The target was a DUF1499 domain-containing protein.

Target sequence: MFAGKRPTNLGINSGKLAPCPDTPNCVSSQSDDSEHSIKPLPFVAIAEIKKVVENMERTTIIEENENYLYAEFKSKLMGFVDDVEFHKDDINQVVNVRSASRLGKSDLGVNRKRVEAIREKLEAIEN

Starting binder sequence: SLARLNAKLHKDLVQAANQFFSGKMGGRKFLRVLKKLKKRHSKLVEMGMDEEDETDLMQALIRFEEEAEAAVAAQ

Predicted starting complex, target first:
């Protein structure tokens, strides 16, 4: 009911993830402004990120290849869906990330917290 | 107890939202309903609502308020 519609502008376009909209419910490692910016993830294989994401609650892998991962995260009670994308950047030796809500303007920091939780889990694997 | 009160709040919120998005409830009435639900949410938070439930329900309250305000502004 409250999932919203899957965006049509996701994926890699001209080597980049989609820009964040003007609303604060999006974070991207390829944004420069403080409202949307977040540090990229460590340069790891997409499979490692997939393993972390699959073990988080209420996730669905939508698309995967050696350089890209797209997953949906669904909220516990209302069923809101956030779209999370990961793209390996071989040039800068990082994984770029975008996490965005489909509905509303404010997300109470959920998208940023999600990316930081993923970073923490990836770092735990490295020891 | 608290879990049942959380479930009741969730159910009431979904029911009101369904009435609004189906056109059975107008934006001004929905705003009034949301105001009452926000008060119930705040009380349950004070009683120790789980953080994940708190965030999920608060996101809903804010987002539906935004939708209701947009509907009122469009009329």
């Amino acid at each position: 009911m409250f999932a919203g519609k899957r965006p049509t502008n996701l994926g890699i376009n001209s080597g980049k993830l989609a820009p964040c909209p003007d609303t604060p419910n999006c974070v991207s490692s390829q944004s420069d402004d403080s409202e949307h910016s977040i540090k990229p993830l460590p340069f790891v294989a997409i499979a490692e990120i997939k393993k972390v994401v699959e073990n988080m609650e209420r996730t669905t892998i939508i698309e995967e290849n050696e350089n890209y991962l797209y997953a949906e995260f669904k909220s516990k009670l209302m069923g809101f869906v956030d779209d999370v994308e990961f793209h390996k950047d071989d040039i800068n030796q990082v994984v770029n990330v975008r996490s965005a809500s489909r509905l509303g303007k404010s997300d109470l920091g959920v998208n940023r917290k999600r990316v930081e939780a993923i970073r923490e889990k990836l770092e735990a694997i490295e020891n | 107890s608290l879990a049942r009160l959380n479930a009741k709040l969730h159910k009431d919120l979904v029911q009101a939202a369904n009435q609004f998005f189906s056109g059975k409830m107008g934006g001004r009435k929905f705003l009034r309903v949301l105001k009452k639900l926000k008060k119930r949410h705040s009380k349950l938070v004070e009683m120790g609502m789980d953080e994940e439930d708190e965030t999920d329900l608060m996101q809903a309250l804010i987002r539906f308020e935004e939708e209701a305000e947009a509907a009122v502004a469009a009329q």

All structures and binding changes described here are computational predictions, not measurements.

## Mutant 1: D56F

The starting design was the first template, the best design so far. Its D56, in helix 3, hydrogen-bonded to the target's S75 and the backbone of K76, L77 and M78. Our calculations indicated that D56F strongly disfavored complex formation. The ring lay against target K76 and L77 but made none of those bonds, which probably explains the loss.

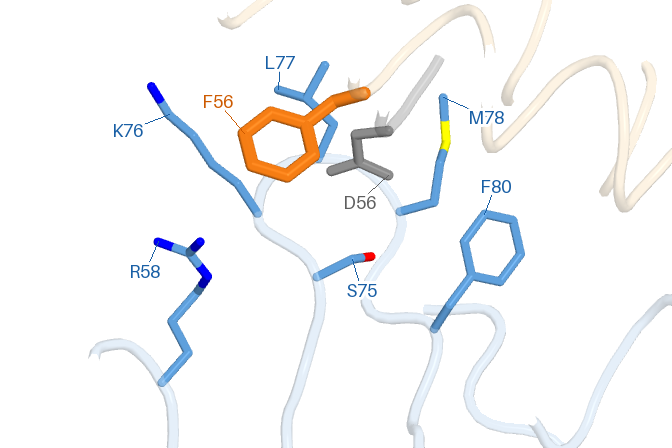
D56F (old side chain gray, new one orange), with target residues including S75, K76, L77 and M78 in blue. In every panel, a dashed line is a polar contact in that particular model; some don't hold up in repeat predictions, and the text doesn't count them.

## Mutant 2: E66A

Consider E66A, which shortened a helix 3 glutamate that touched target K105 and hydrogen-bonded to its backbone. It was predicted to hurt binding badly. Alanine still touched K105, but the bond disappeared, as did one between binder R63 and target L103, probably loosening this end of the helix.

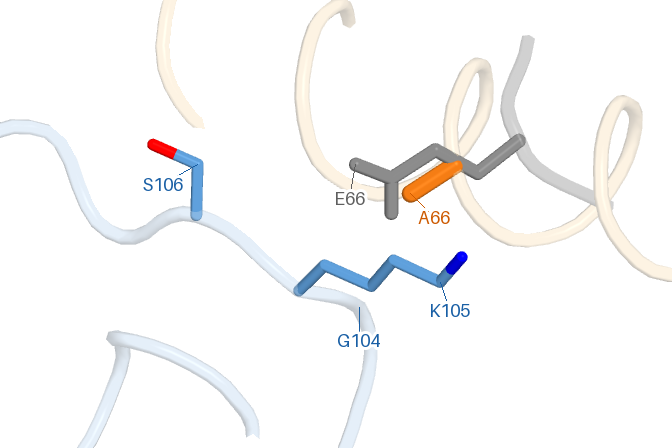
E66A beside target G104, K105 and S106.

## Mutant 3: H10L

The edit H10L replaced a helix 1 histidine that rested on target L77 and hydrogen-bonded to its backbone. The modelled hold was neither tighter nor looser, so the template stayed. Leucine kept the contact without the bond, suggesting that packing was enough here.

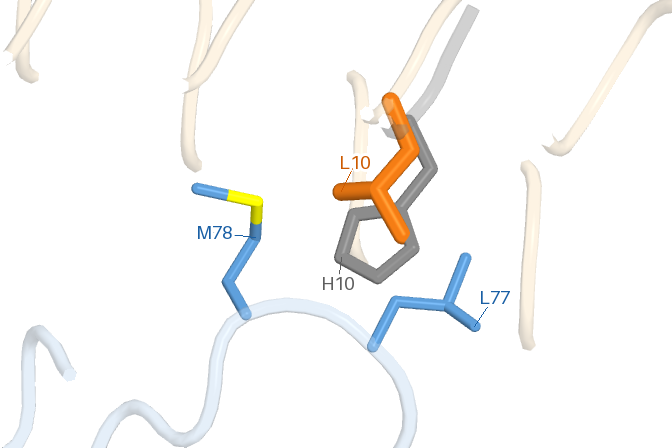
H10L beside target L77 and M78.

## Mutant 4: L61V

L61V altered a helix 3 residue with no lasting target contact. Predicted binding strength was far lower than for the template. Valine made no lasting contact either, but binder D56 lost its bonds to target S75 and M78. Valine is shorter and less suited to helices, so it may have disturbed the fold that positioned D56.

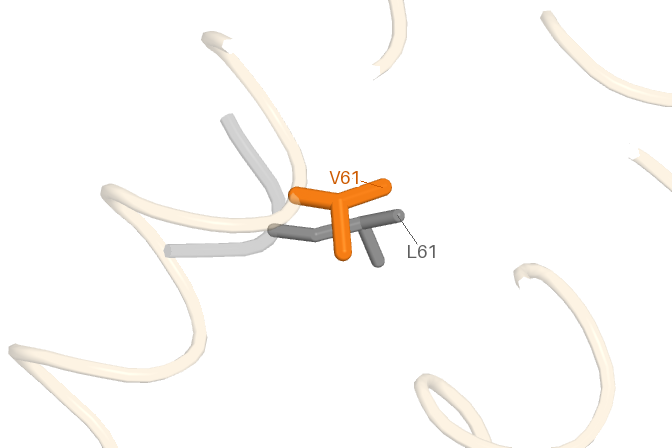
L61V, with no target residue near enough to draw.

## Mutant 5: D56Y

D56Y put tyrosine in place of the aspartate bonded to target S75 through M78. The calculations indicated that it greatly disfavored the complex. Tyrosine touched target K76 and L77 and hydrogen-bonded to target R58, but one new bond apparently could not replace the original network. Binder E52 and D53 also lost their salt bridges.

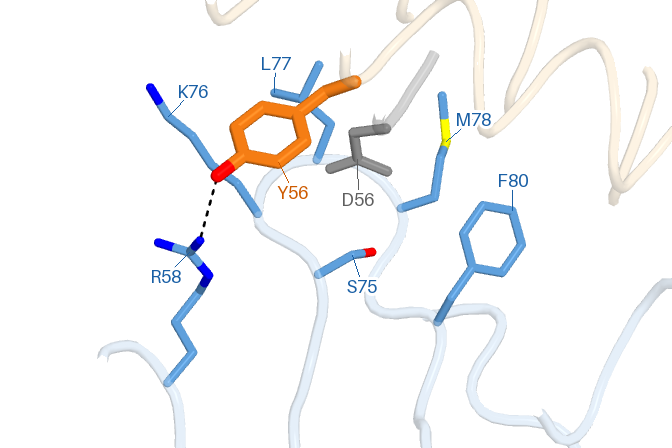
D56Y near target R58, S75, K76 and L77.

## Mutant 6: R63Y

Next came R63Y in helix 3. The arginine lay against target F80, L103 and G104, hydrogen-bonding to S101 and the L103 backbone. The edit helped predicted binding and entered the template. Tyrosine kept the packing without either bond, so a rigid ring may suit this largely nonpolar patch better than a flexible, charged chain.

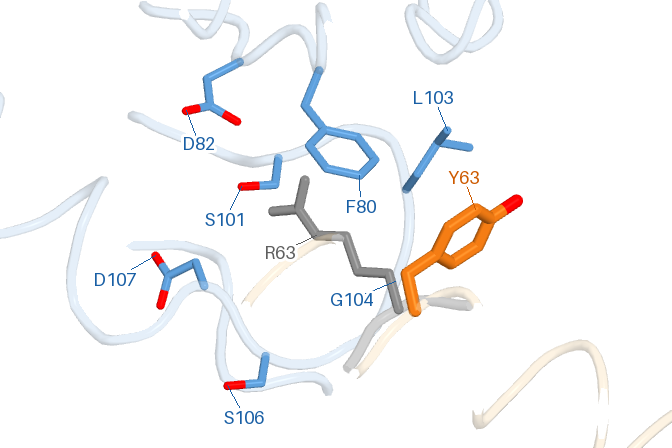
R63Y near target F80, S101, L103 and G104.

## Mutant 7: D53F

D53F removed a helix 3 aspartate that formed a salt bridge with target K76 and touched L77. The computed hold became looser. Phenylalanine kept only the L77 contact. Either the missing charge or the added bulk could have been responsible, and this mutant alone could not separate them.

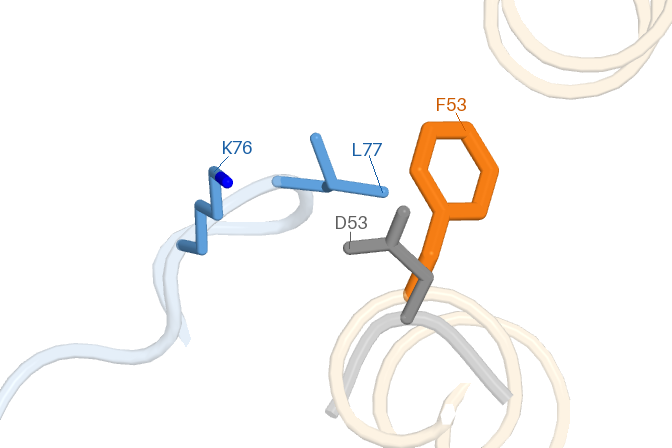
D53F beside target K76 and L77.

## Mutant 8: D56N

D56N swapped the carboxylate bonded to target S75 through M78 for a similarly sized neutral amide. Binding appeared far weaker than the template's in the model. Asparagine still touched target L77, but only the bond to the K76 backbone survived. The site probably needs both carboxylate oxygens as hydrogen-bond acceptors, so matching the shape was not enough.

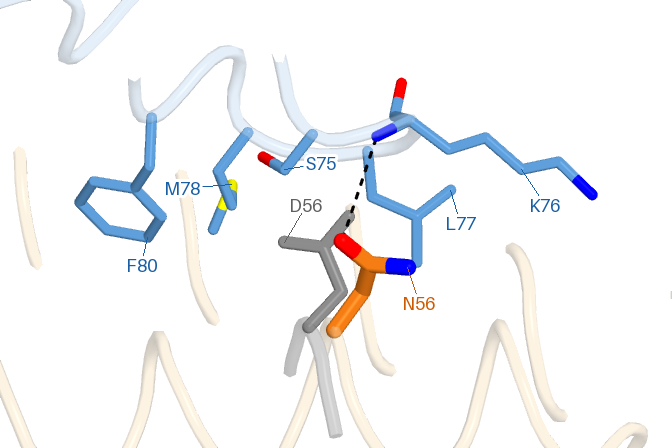
D56N near target S75, K76, L77 and M78.

## Mutant 9: N6Q

N6Q lengthened a helix 1 side chain that had no persistent target contact. Our calculations indicated that it favored complex formation, and it joined R63Y in the template. Glutamine only grazed target L77, while binder Q59 regained a bond to the target's D107 backbone. These small shifts did not clearly explain the gain.

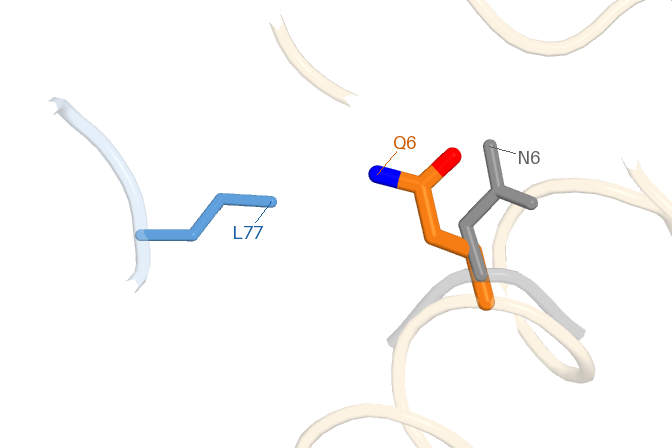
N6Q beside target L77.

## Mutant 10: Y63F

Now take Y63F, which removed the hydroxyl from the ring resting on target F80, L103 and G104. It was predicted to hurt binding severely. Phenylalanine touched the same three residues. The hydroxyl therefore seemed important, beyond any benefit of the ring, although the contacts did not reveal why.

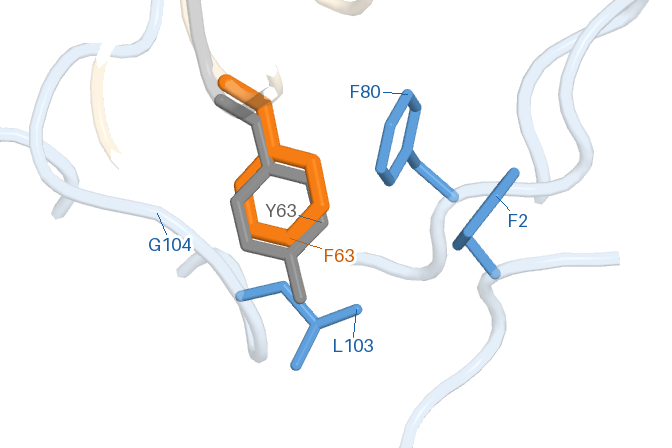
Y63F among target F2, F80, L103 and G104.

## Mutant 11: D53T

D53T placed a small polar residue where aspartate paired with target K76 and touched L77. The predicted hold was about the same, and the template kept D53. Threonine retained the L77 contact without the salt bridge, suggesting that the trouble with D53F was its large nonpolar ring rather than the lost charge.

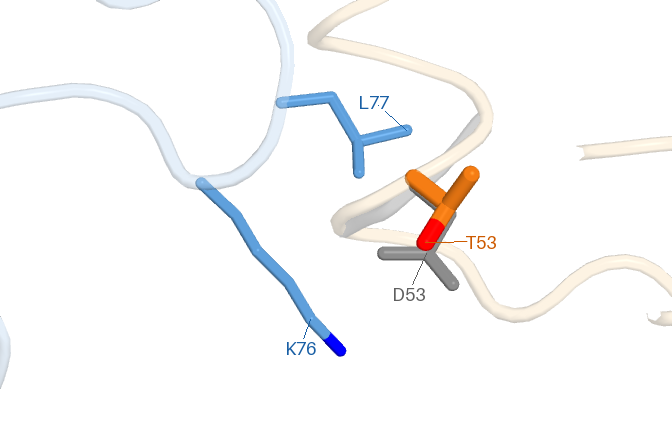
D53T beside target K76 and L77.

## Mutant 12: F64P

F64P replaced a helix 3 ring nestled against target F2 and M78. Computed binding strength fell below the template's. Proline only brushed F2 and no longer reached M78. Lost nonpolar packing was a likely cause, perhaps compounded by proline's tendency to distort helices.

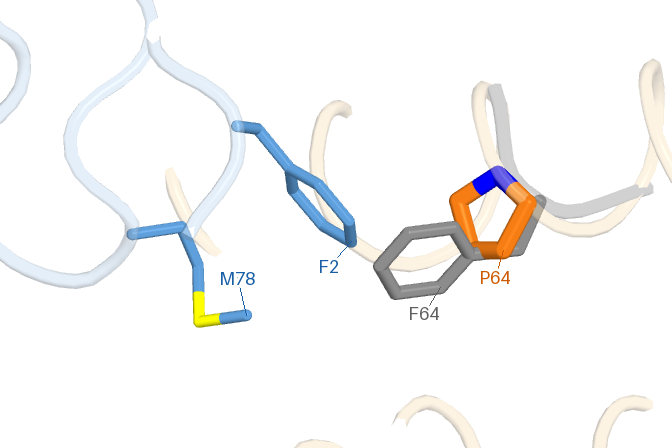
F64P beside target F2 and M78.

## Mutant 13: F64Q

F64Q exchanged the same ring, with its contacts to target F2 and M78, for a polar side chain. By our calculations, this disfavored the complex. Glutamine reached only F2, and binder H10 lost its grip on target L77. Since glutamine suits helices, both edits at this position pointed to the value of the ring's packing.

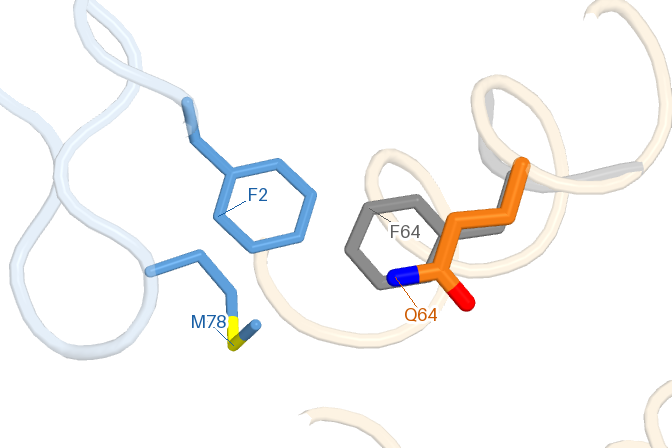
F64Q beside target F2 and M78.

## Mutant 14: M58I

Turn to M58I, at a helix 3 methionine that leaned on target L108. It hurt binding in the model. Isoleucine still met L108, but binder H10, T55 and L57 each lost a packing contact. Branching close to the backbone may have shifted how the binder sat.

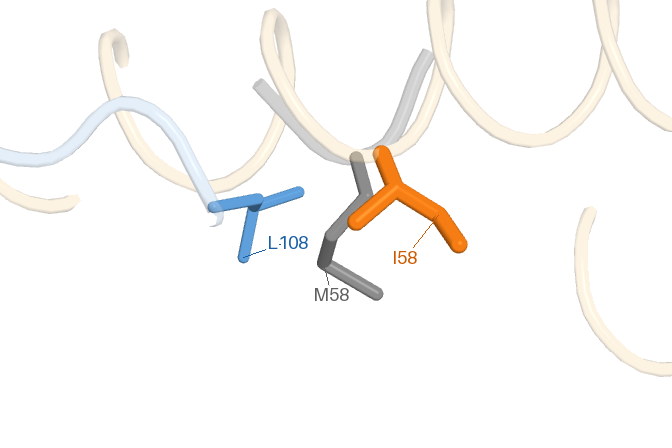
M58I beside target L108.

## Mutant 15: A60G

A60G deleted a helix 3 methyl group that touched target M78 and F80. The modelled hold tightened, and the edit was carried forward. Glycine scarcely reached either residue, while binder Q59 gained contact with F80. Glycine usually destabilizes helices, but here the extra room may have let the surfaces settle together better.

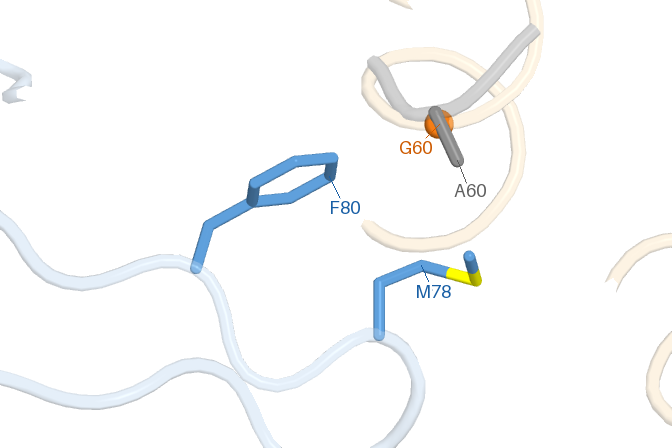
A60G beside target M78 and F80.

## Mutant 16: H10L

H10L was tried again on the updated template, where histidine still touched target L77 and bonded to its backbone. Predicted binding strength was roughly level with the template's, and H10 stayed. Leucine again preserved only the packing, supporting the idea that this hydrogen bond was dispensable.

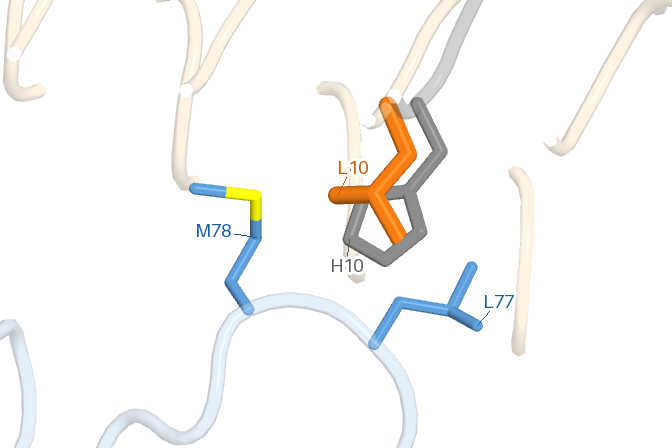
H10L with target L77 and M78.

## Mutant 17: D56L

D56L made a nonpolar residue of the aspartate bonded to target S75 through M78. Our calculations indicated that it strongly disfavored complex formation. Leucine touched target L77 but formed no hydrogen bonds, probably leaving the target's polar groups covered and without partners.

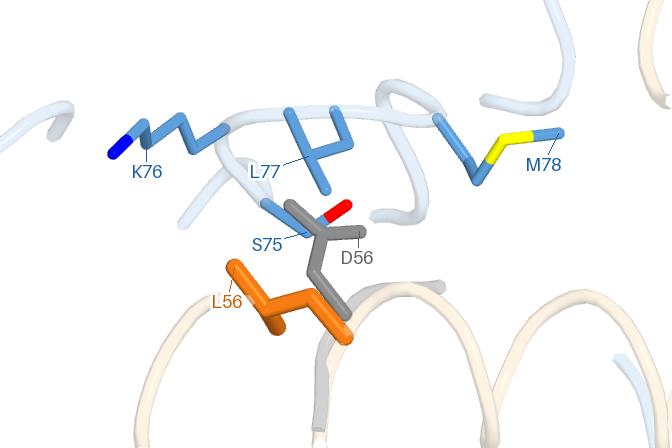
D56L beside target S75, K76, L77 and M78.

## Mutant 18: Q59K

Consider Q59K, which added a positive charge where a helix 3 glutamine met target F80 and L108. It left predicted binding essentially unchanged and was not kept. Lysine preserved both contacts and also touched target D107, without a salt bridge. Its long chain apparently packed much as glutamine had.

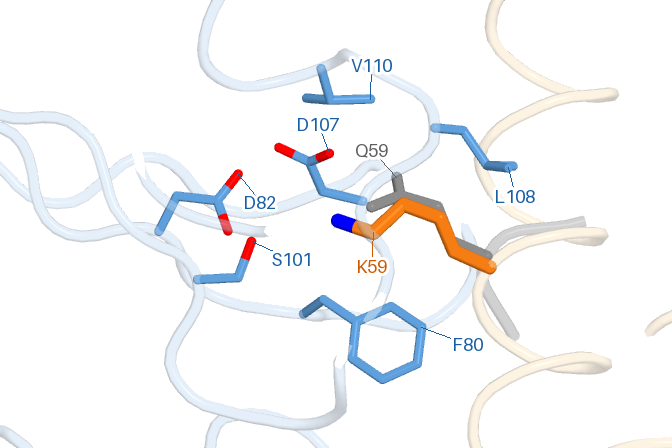
Q59K near target F80, D107 and L108.

## Mutant 19: L57F

L57F enlarged a helix 3 leucine that sat against target L77. The computed hold became much looser. Phenylalanine found no stable target contact, and binder D56 lost its bond to the target's M78 backbone. The ring probably did not fit and unsettled its neighbors.

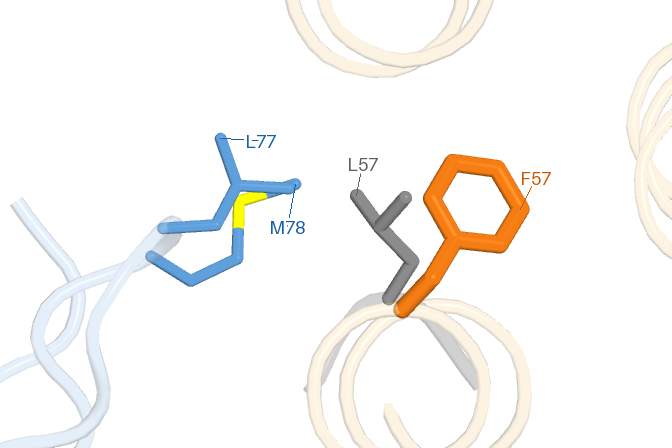
L57F beside target L77 and M78.

## The final design

The best design was mutant 15, carrying N6Q, A60G and R63Y. It was predicted to bind far better than the starting design.

Final sequence: SLARLQAKLHKDLVQAANQFFSGKMGGRKFLRVLKKLKKRHSKLVEMGMDEEDETDLMQGLIYFEEEAEAAVAAQ

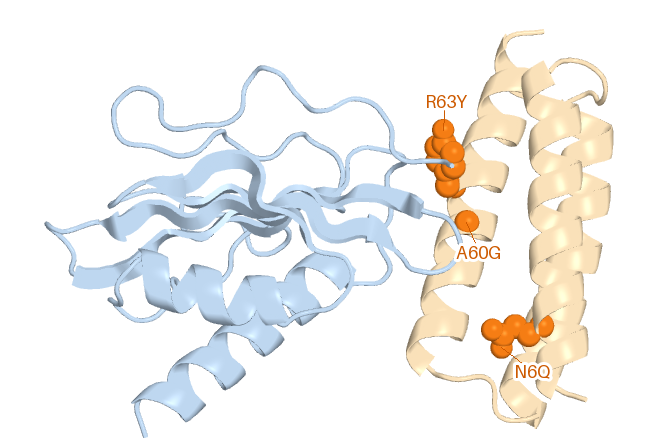
The final complex, with the target pale blue, the binder pale orange and the N6Q, A60G and R63Y edits as orange spheres.

## What this target wants from a binder

The predictions favored an interface carried mainly by helix 3, with aspartate at position 56 bonding to target S75 and the backbone of K76 through M78. Aromatic, aliphatic and amide replacements all fared far worse. Further along, they preferred tyrosine to arginine or phenylalanine at 63, against target F80, L103 and G104, and glutamate to alanine at 66, reaching the target's K105 backbone.

Around these positions, the predictions favored nonpolar side chains of particular shapes: binder L57 on target L77, binder M58 on target L108, and binder F64 on target F2 and M78. Glycine at 60 and glutamine at 6 helped despite minimal contact. Positions 10, 53 and 59 were more forgiving, accepting leucine, threonine and lysine, respectively.

The edits to avoid, by these predictions, were any loss of the carboxylate at 56 or 66, phenylalanine at 53, 57 or 63, proline or glutamine at 64, and branching near the backbone at 58 or 61, even though position 61 had no lasting contact with the target.